# Side-chain swaps in a nanobody against thioredoxin

The target is a thioredoxin from fabids: MSQAPLFSSIHRYAIIEINEIQFNDTVLKANCPVLVEFVANWCSPCRLISPTIESLAQEYEDRLTVAKIDHDANPRLIEEYKVYGLPTLIHFKNGQEVPESRREGAITKVKLKDYVDALLESISVS

The starting nanobody, numbered sequentially along its chain: QVQLQESGGGLVQAGGSLRLSCAASGNFISIAASGWYRQAPGKERELVAGITSGGSTNYADSVKGRFTISRDNAKNTVYLQMNSLKPEDTAVYYCAVFVALRDNPFFLRWYWGQGTQVTVSS

In silico complex, binder last:
């Protein structure tokens, strides 16, 4: 049995806020699937889903990284990925957006978990 | 489903003023945030000014002290007062709004106007 290291942020270590400079290394070059969440401070639906995203990140630990991207601070990413609404979730695997992975708007925890499970299962299918 | 009507652009001499208006109509509950963007020929679109439903504002450094964004919630209209205009302010100005739609209030959707030309002669 091993104790958590003092420098481990086990409750939030799988959720990171990133900007367009960090996007390539954190999302496109990641060794695990990345769930990207586009949000803004003024977005009430974004705040509604936030506790659910945090709970999911803790449950899936190192099987999934959650990257949070602020709409106002990252206009090039917004344009590049054509993010026309908030919140928007996009799943990335092997440096690419997973087809049909986009989800728009606040969703329930049950639906979010089903969505993530389905995407993680597709990664393991040969 | 949401329409934006921009007005107030035109030709003005340097040092002059213009007031842009953007009226939003359609099937929505509220405007969560709105703003003005501009695009000069051959350049990327840039944020000029933004305002949230809570009243927080932000401005591009190049327009601070000269431009003022405001809103009239009863008319679903956002305004940009542009003072001390310079030739480098010449661009197409686009209104943008994030709205909560009536049939999906848990998703804020971004809508753009068609743009209005502002030309500042020296």
């Amino acid at each position: 049995m091993s104790q958590a290291p003092l420098f481990s942020s086990i409750h939030r270590y799988a959720i990171i806020e990133i900007n367009e400079i960090q996007f390539n290394d954190t999302v496109l070059k990641a060794n695990c699937p990345v769930l990207v969440e586009f949000v803004a401070n003024w977005c009430s639906p974004c705040r509604l889903i936030s506790p659910t995203i945090e709970s999911l990140a803790q449950e899936y630990e190192d099987r999934l990284t959650v990257a949070k991207i602020d709409h106002d601070a990252n206009p090039r990413l917004i344009e590049e990925y054509k993010v026309y609404g908030l919140p928007t979730l996009i799943h990335f695997k092997n440096g690419q957006e997973v087809p049909e992975s986009r989800r728009e708007g606040a969703i329930t925890k049950v639906k979010l978990k089903d969505y993530v499970d389905a995407l993680l299962e597709s990664i393991s299918v040969s | 489903q949401v329409q934006l009507q921009e007005s107030g652009g035109g030709l003005v001499q340097a040092g002059g003023s213009l007031r842009l208006s953007c009226a939003a109509s359609g099937n929505f509950i509220s405007i969560a945030a709105s703003g003005w963007y501009r695009q000069a020929p051959g350049k990327e679109r840039e944020l000029v000014a933004g305002i949230t439903s809570g009243g927080s504002t932000n401005y591009a450094d190049s327009v601070k002290g000269r431009f003022t964004i405001s809103r009239d919630n009863a008319k679903n209209t956002v305004y940009l007062q542009m003072n001390s205009l310079k030739p480098e302010d010449t661009a197409v100005y686009y209104c943008a709004v994030f709205v909560a739609l009536r049939d999906n209030p848990f998703f804020l959707r971004w809508y753009w106007g068609q743009g209005t030309q502002v030309t500042v002669s020296s």

All structures and binding effects here are computed predictions, not measurements.

## Trial 1: methionine in place of Phe98, serine in place of Phe106

Can a binder with these CDR3 swaps out-bind the starting design, our first incumbent?

Prediction: No, it ties, and the incumbent stays. Met98 keeps phenylalanine's contact with the target's Trp42 and Leu86 but loses His71 and Gly85. Ser106 gives up target Leu48, keeps the backbone hydrogen bond to target Ala106, and adds another through its hydroxyl. Losses and gains may offset each other.

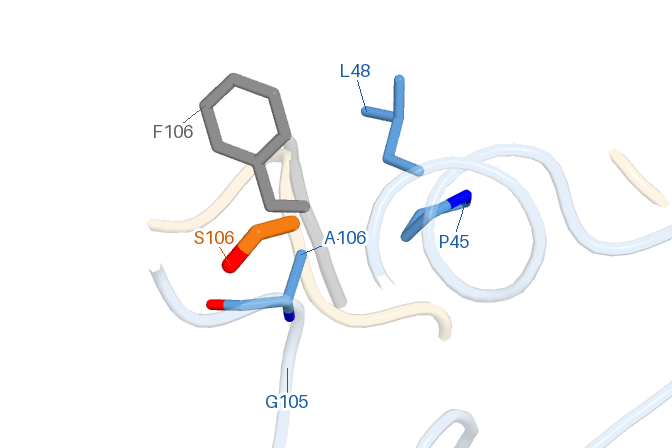
Serine in place of Phe106 near target Leu48 and Ala106, with the old side chain gray, the new one orange and target residues blue. In every panel, a dashed line is a polar contact in that particular model; only those that persist from model to model count as bonds in the text.

## Trial 2: leucine in place of Trp110

Does this CDR3 swap make a stronger or weaker binder than the incumbent?

Prediction: Stronger, so it becomes the incumbent. Like tryptophan, leucine rests against target His71 and bonds backbone to backbone with target Tyr84. The binder's framework Tyr37 now reaches target Pro75, although its Glu44 comes near the like-charged target Glu20. A more compact hydrophobic side chain may let the binder settle better.

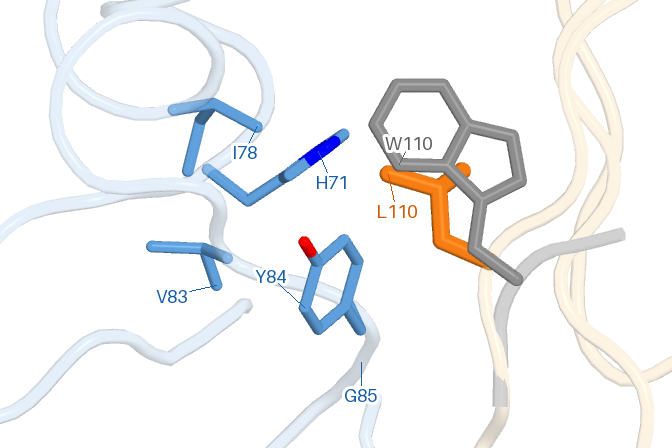
Leucine in place of Trp110, near target His71, Ile78 and Tyr84.

## Trial 3: valine in place of Leu108

Does this CDR3 swap improve binding?

Prediction: No, it binds worse and is dropped. Leucine lies against the target's Trp42, Cys43 and Pro45. Valine keeps the backbone hydrogen bond to target Leu86 and now touches that residue, but loses Cys43. The shorter branch probably fills this hydrophobic patch less well.

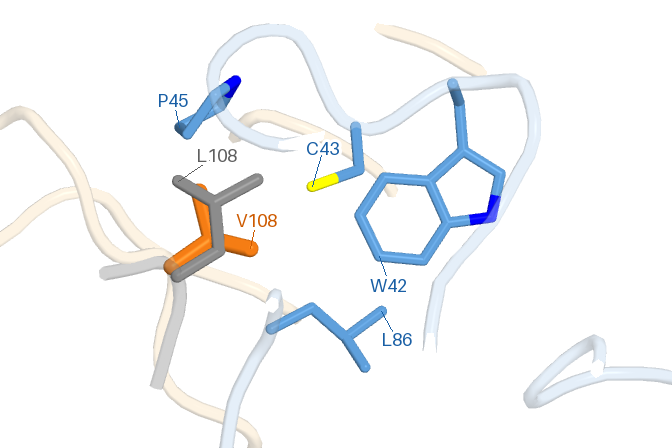
Valine in place of Leu108, near target Trp42, Cys43, Pro45 and Leu86.

## Trial 4: leucine in place of Phe107, alanine in place of Leu108

If the incumbent acquires both CDR3 swaps, which way does binding move?

Prediction: Sharply downward, most likely, so neither is kept. Leu107 retains the target's Gly85, Leu86, Glu104 and Gly105 but loses Tyr84. Ala108 keeps only its backbone bond, leaving target Trp42, Cys43 and Pro45 behind. A new salt bridge from binder Arg109 to target Glu104 does not compensate. Lost hydrophobic burial is a plausible cause, though the swaps' shares are unknown.

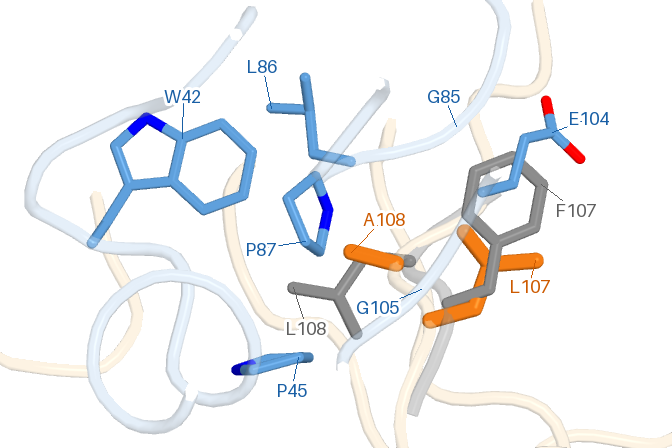
Leucine in place of Phe107 and alanine in place of Leu108, near target Trp42, Pro45, Gly85 and Leu86.

## Trial 5: serine in place of Phe106

Can this swap alone out-bind the incumbent?

Prediction: No, it ties, and is not kept. Serine again trades contact with target Leu48 for a hydroxyl bond to the backbone of target Ala106. The bond between the two backbones persists, and the aromatic ring appears dispensable.

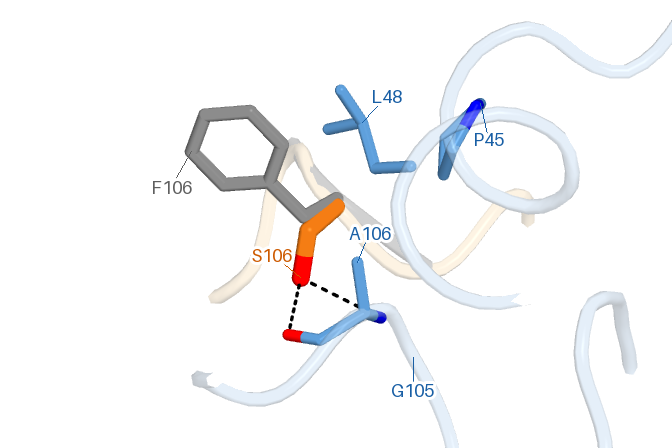
Serine in place of Phe106, near target Pro45, Leu48 and Ala106.

## Trial 6: tyrosine in place of Ala33, leucine in place of Phe106

Is the variant with this CDR1 and CDR3 pair stronger or weaker than the incumbent?

Prediction: Stronger, and both swaps carry forward. Tyr33 meets target Trp42, as alanine does, but offers a broad aromatic surface. Leu106 keeps target Leu48 and the backbone bond while also nestling against target Ala106. Binder Asn104 gains a hydrogen bond to the backbone of target Glu104. Fuller packing may explain the gain, but neither swap can be credited alone.

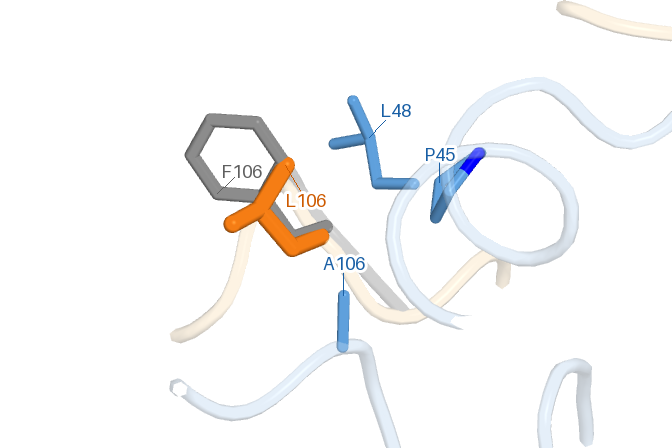
Leucine in place of Phe106, near target Pro45, Leu48 and Ala106.

## Trial 7: valine in place of Tyr33, tyrosine in place of Phe107

Do these swaps help the binder hold the target?

Prediction: No, it binds far worse, and the incumbent stands. Val33 still touches target Trp42. Tyr107 preserves phenylalanine's contacts and adds hydrogen bonds to target Glu104 and the backbone of target Gly85, yet the binder shifts position. The smaller side chain at 33, the cost of accommodating a hydroxyl at 107, or both could be responsible.

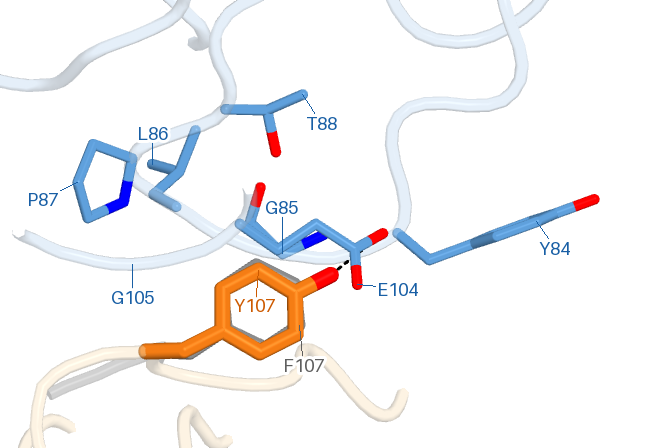
Tyrosine in place of Phe107, near target Gly85, Leu86, Glu104 and Gly105.

## Trial 8: glycine in place of Ala32

Where does binding go if the incumbent takes this CDR1 swap?

Prediction: Steeply downward, most likely, so alanine stays. Neither residue touches the target consistently in this design, and the contacts do not explain the drop. Glycine allows more backbone freedom, so an effect on loop shape is possible.

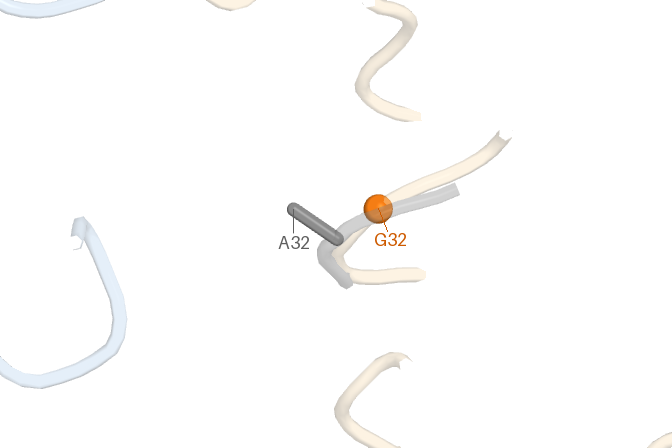
Glycine in place of Ala32, with no target residue close enough to be drawn.

## Trial 9: tyrosine in place of Phe98

Can this CDR3 variant out-bind the incumbent?

Prediction: Yes, it can, and it takes over. The ring keeps the target's Trp42, His71 and Leu86, while the tyrosine also reaches Asp72 and hydrogen-bonds to His71. Binder Ala32 now touches target Trp42, and binder Tyr37 engages target Pro75 and the Asp72 backbone, although a salt bridge from binder Glu44 to target Arg76 is among the losses. A ring with a polar tip seems to suit a site that is partly hydrophobic and partly polar.

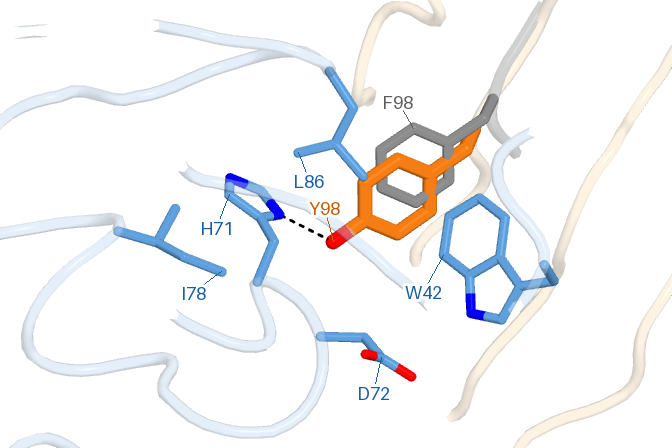
Tyrosine in place of Phe98, near target Trp42, His71, Asp72 and Leu86.

## Trial 10: glycine in place of Leu110

Is this variant a stronger or weaker binder than the incumbent?

Prediction: Weaker, so leucine stays. In the incumbent, Leu110 now sits against the target's Ile78 and Tyr84, whereas glycine keeps only the backbone bond to Tyr84. Binder Tyr33 and Tyr37 also lose hydrogen bonds to target Asp72. The lost packing and these more distant changes may both contribute.

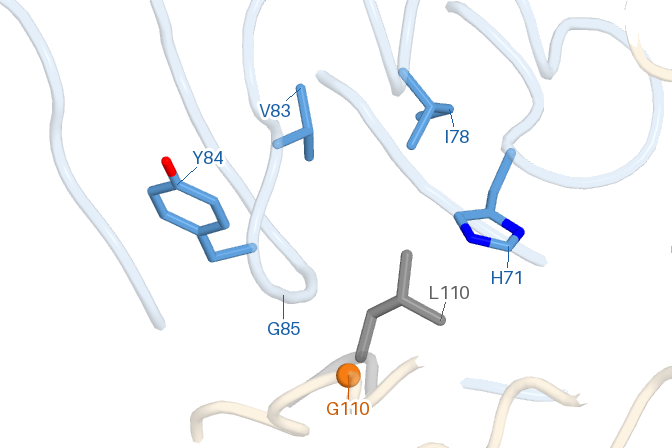
Glycine in place of Leu110, near target His71, Ile78 and Tyr84.

## Trial 11: aspartate in place of Tyr98, valine in place of Leu108

Does this pair make the binder bind better?

Prediction: No, it binds much worse and is discarded. Of tyrosine's partners on the target, Asp98 holds only Trp42, and it brings a negative charge close to Asp72. Val108 again misses target Cys43. Valine is already unfavorable alone in trial 3, and repulsion and the missing ring probably add to the penalty.

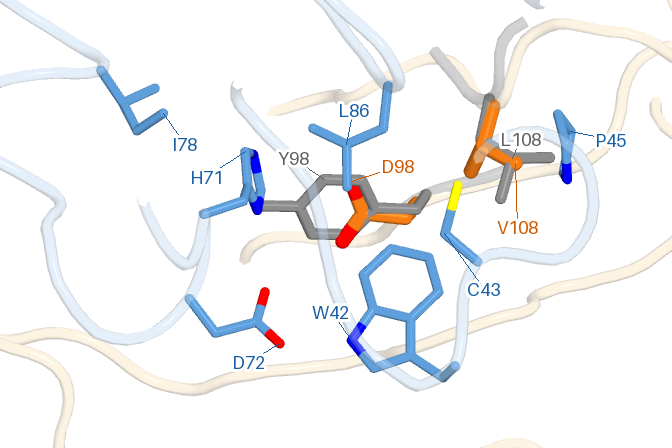
Aspartate in place of Tyr98 and valine in place of Leu108, near target Trp42, Cys43, His71 and Asp72.

## Trial 12: glycine in place of Ala32, glycine in place of Leu110

Suppose the incumbent acquires both glycines: which way does binding move?

Prediction: Probably nowhere, and the incumbent remains. Gly32 loses target Trp42, and Gly110 keeps only its backbone bond to target Tyr84. Around target Asp72, binder Tyr33 lets go, Tyr37 bonds to the side chain instead of the backbone, and Leu47 makes contact. Binder Asn104 regains its bond to target Glu104. These rearrangements might compensate, but they do not clearly explain why two individually unfavorable swaps tie together.

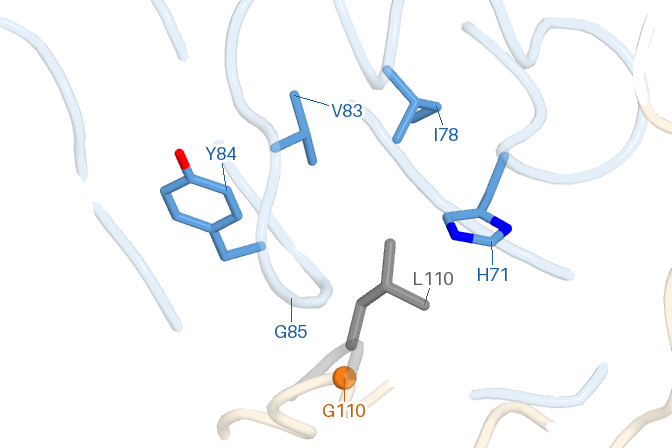
Glycine in place of Leu110, near target Ile78, Val83 and Tyr84.

## Trial 13: methionine in place of Leu110

Can the methionine variant out-bind the incumbent?

Prediction: No, it falls far short and is set aside. Methionine keeps both the packing and the backbone bond with target Tyr84 but loses Ile78. Binder Tyr33 and Tyr37 lose their hydrogen bonds to target Asp72. Hydrophobicity alone seems insufficient here, and since glycine costs less, the long unbranched chain may itself fit poorly.

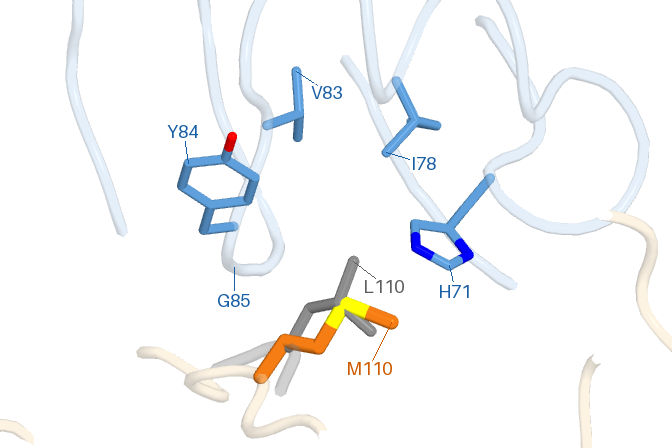
Methionine in place of Leu110, near target Ile78, Tyr84 and Gly85.

## Trial 14: glycine in place of Ala32

With Tyr98 now present in the binder, is this variant stronger or weaker than the incumbent?

Prediction: Much weaker, so alanine is retained. Contact with target Trp42 disappears, as do the bonds from binder Tyr33 and Tyr37 to target Asp72. Trial 8 shows a similar drop with no contact to lose, which suggests that alanine supports the shape of CDR1. The tie in trial 12 shows that any such role depends on context.

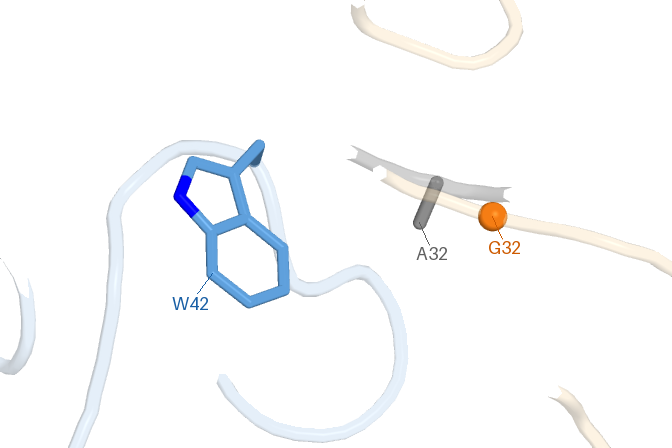
Glycine in place of Ala32, near target Trp42.

## Trial 15: methionine in place of Leu106

Does this swap strengthen binding?

Prediction: No, binding stays about the same, and leucine remains. Methionine keeps the contact and backbone bond with target Ala106 and reaches target Leu48, which leucine no longer touches in the incumbent. Together with the serine result, this suggests that Leu48 offers little reward.

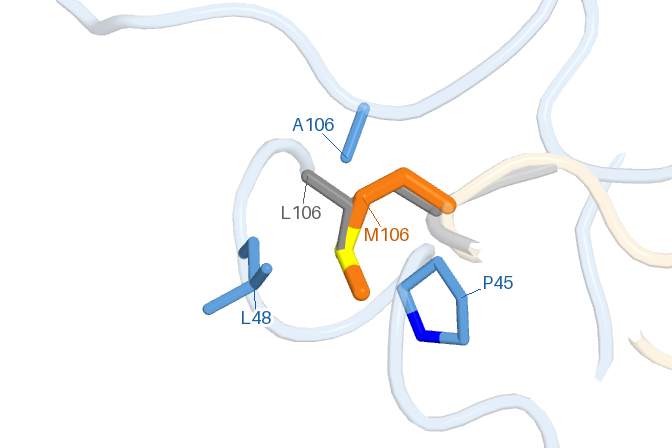
Methionine in place of Leu106, near target Leu48 and Ala106.

## Trial 16: glutamate in place of Tyr98

If the incumbent gains this swap, in which direction does binding move?

Prediction: Far downward, most likely, so tyrosine stays. Glutamate still touches the target's Trp42, His71 and Leu86 and even hydrogen-bonds to His71, but it loses Asp72. Binder Trp112 also loses its bond to target Glu79. Burying a negative charge near Asp72 is probably costly, whereas neutral methionine is tolerated in the pair from trial 1.

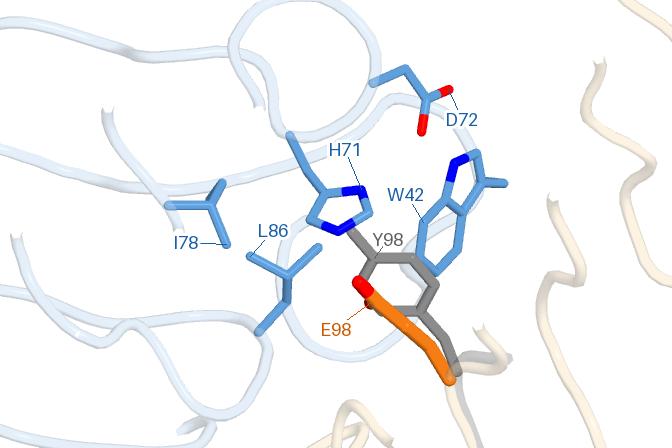
Glutamate in place of Tyr98, near target Trp42, His71, Asp72 and Leu86.

## The overall best design

The best design comes from trial 9 and carries tyrosine in place of Ala33, tyrosine in place of Phe98, leucine in place of Phe106 and leucine in place of Trp110. It is predicted to bind far better than the start, with a confidently modelled interface.

Its sequence: QVQLQESGGGLVQAGGSLRLSCAASGNFISIAYSGWYRQAPGKERELVAGITSGGSTNYADSVKGRFTISRDNAKNTVYLQMNSLKPEDTAVYYCAVYVALRDNPLFLRLYWGQGTQVTVSS

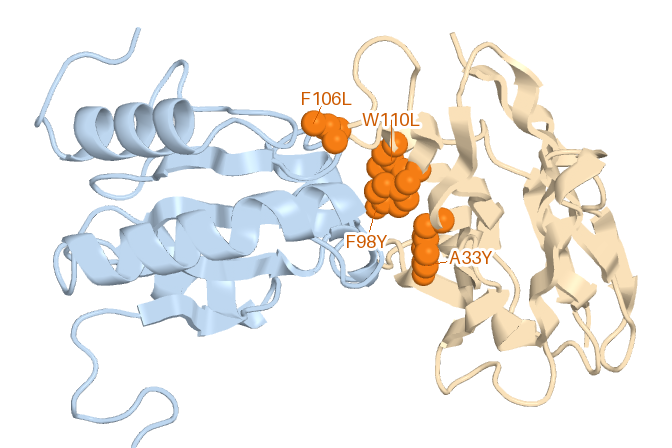
The final complex, with the target pale blue, the binder pale orange and the side chains that differ from the start as orange spheres.

## What this target wants from a binder

The predictions favor generous packing around target Trp42, supplied by the binder's Ala32, Tyr33, Thr52, Tyr98 and Leu108. Binder position 98 does best with tyrosine, whose hydroxyl can bond to target His71. Binder Tyr33 and Tyr37 add hydrogen bonds to target Asp72, although Tyr33 is only ever introduced alongside another swap.

CDR3 holds the target's Ala106, Leu86 and Tyr84 through backbone bonds from binder positions 106, 108 and 110. Position 106 tolerates varied side chains. Position 108 favors leucine, which reaches target Cys43, and 110 favors leucine against target Ile78 and Tyr84. Phenylalanine is the safest choice at 107, though its replacements are tested only in pairs.

The predictions disfavor acidic residues at binder position 98, shorter side chains at 108, methionine or tryptophan at 110, and a lone glycine swap at 32 or 110. Extra hydrogen bonds or salt bridges do not reliably make up for disturbed packing.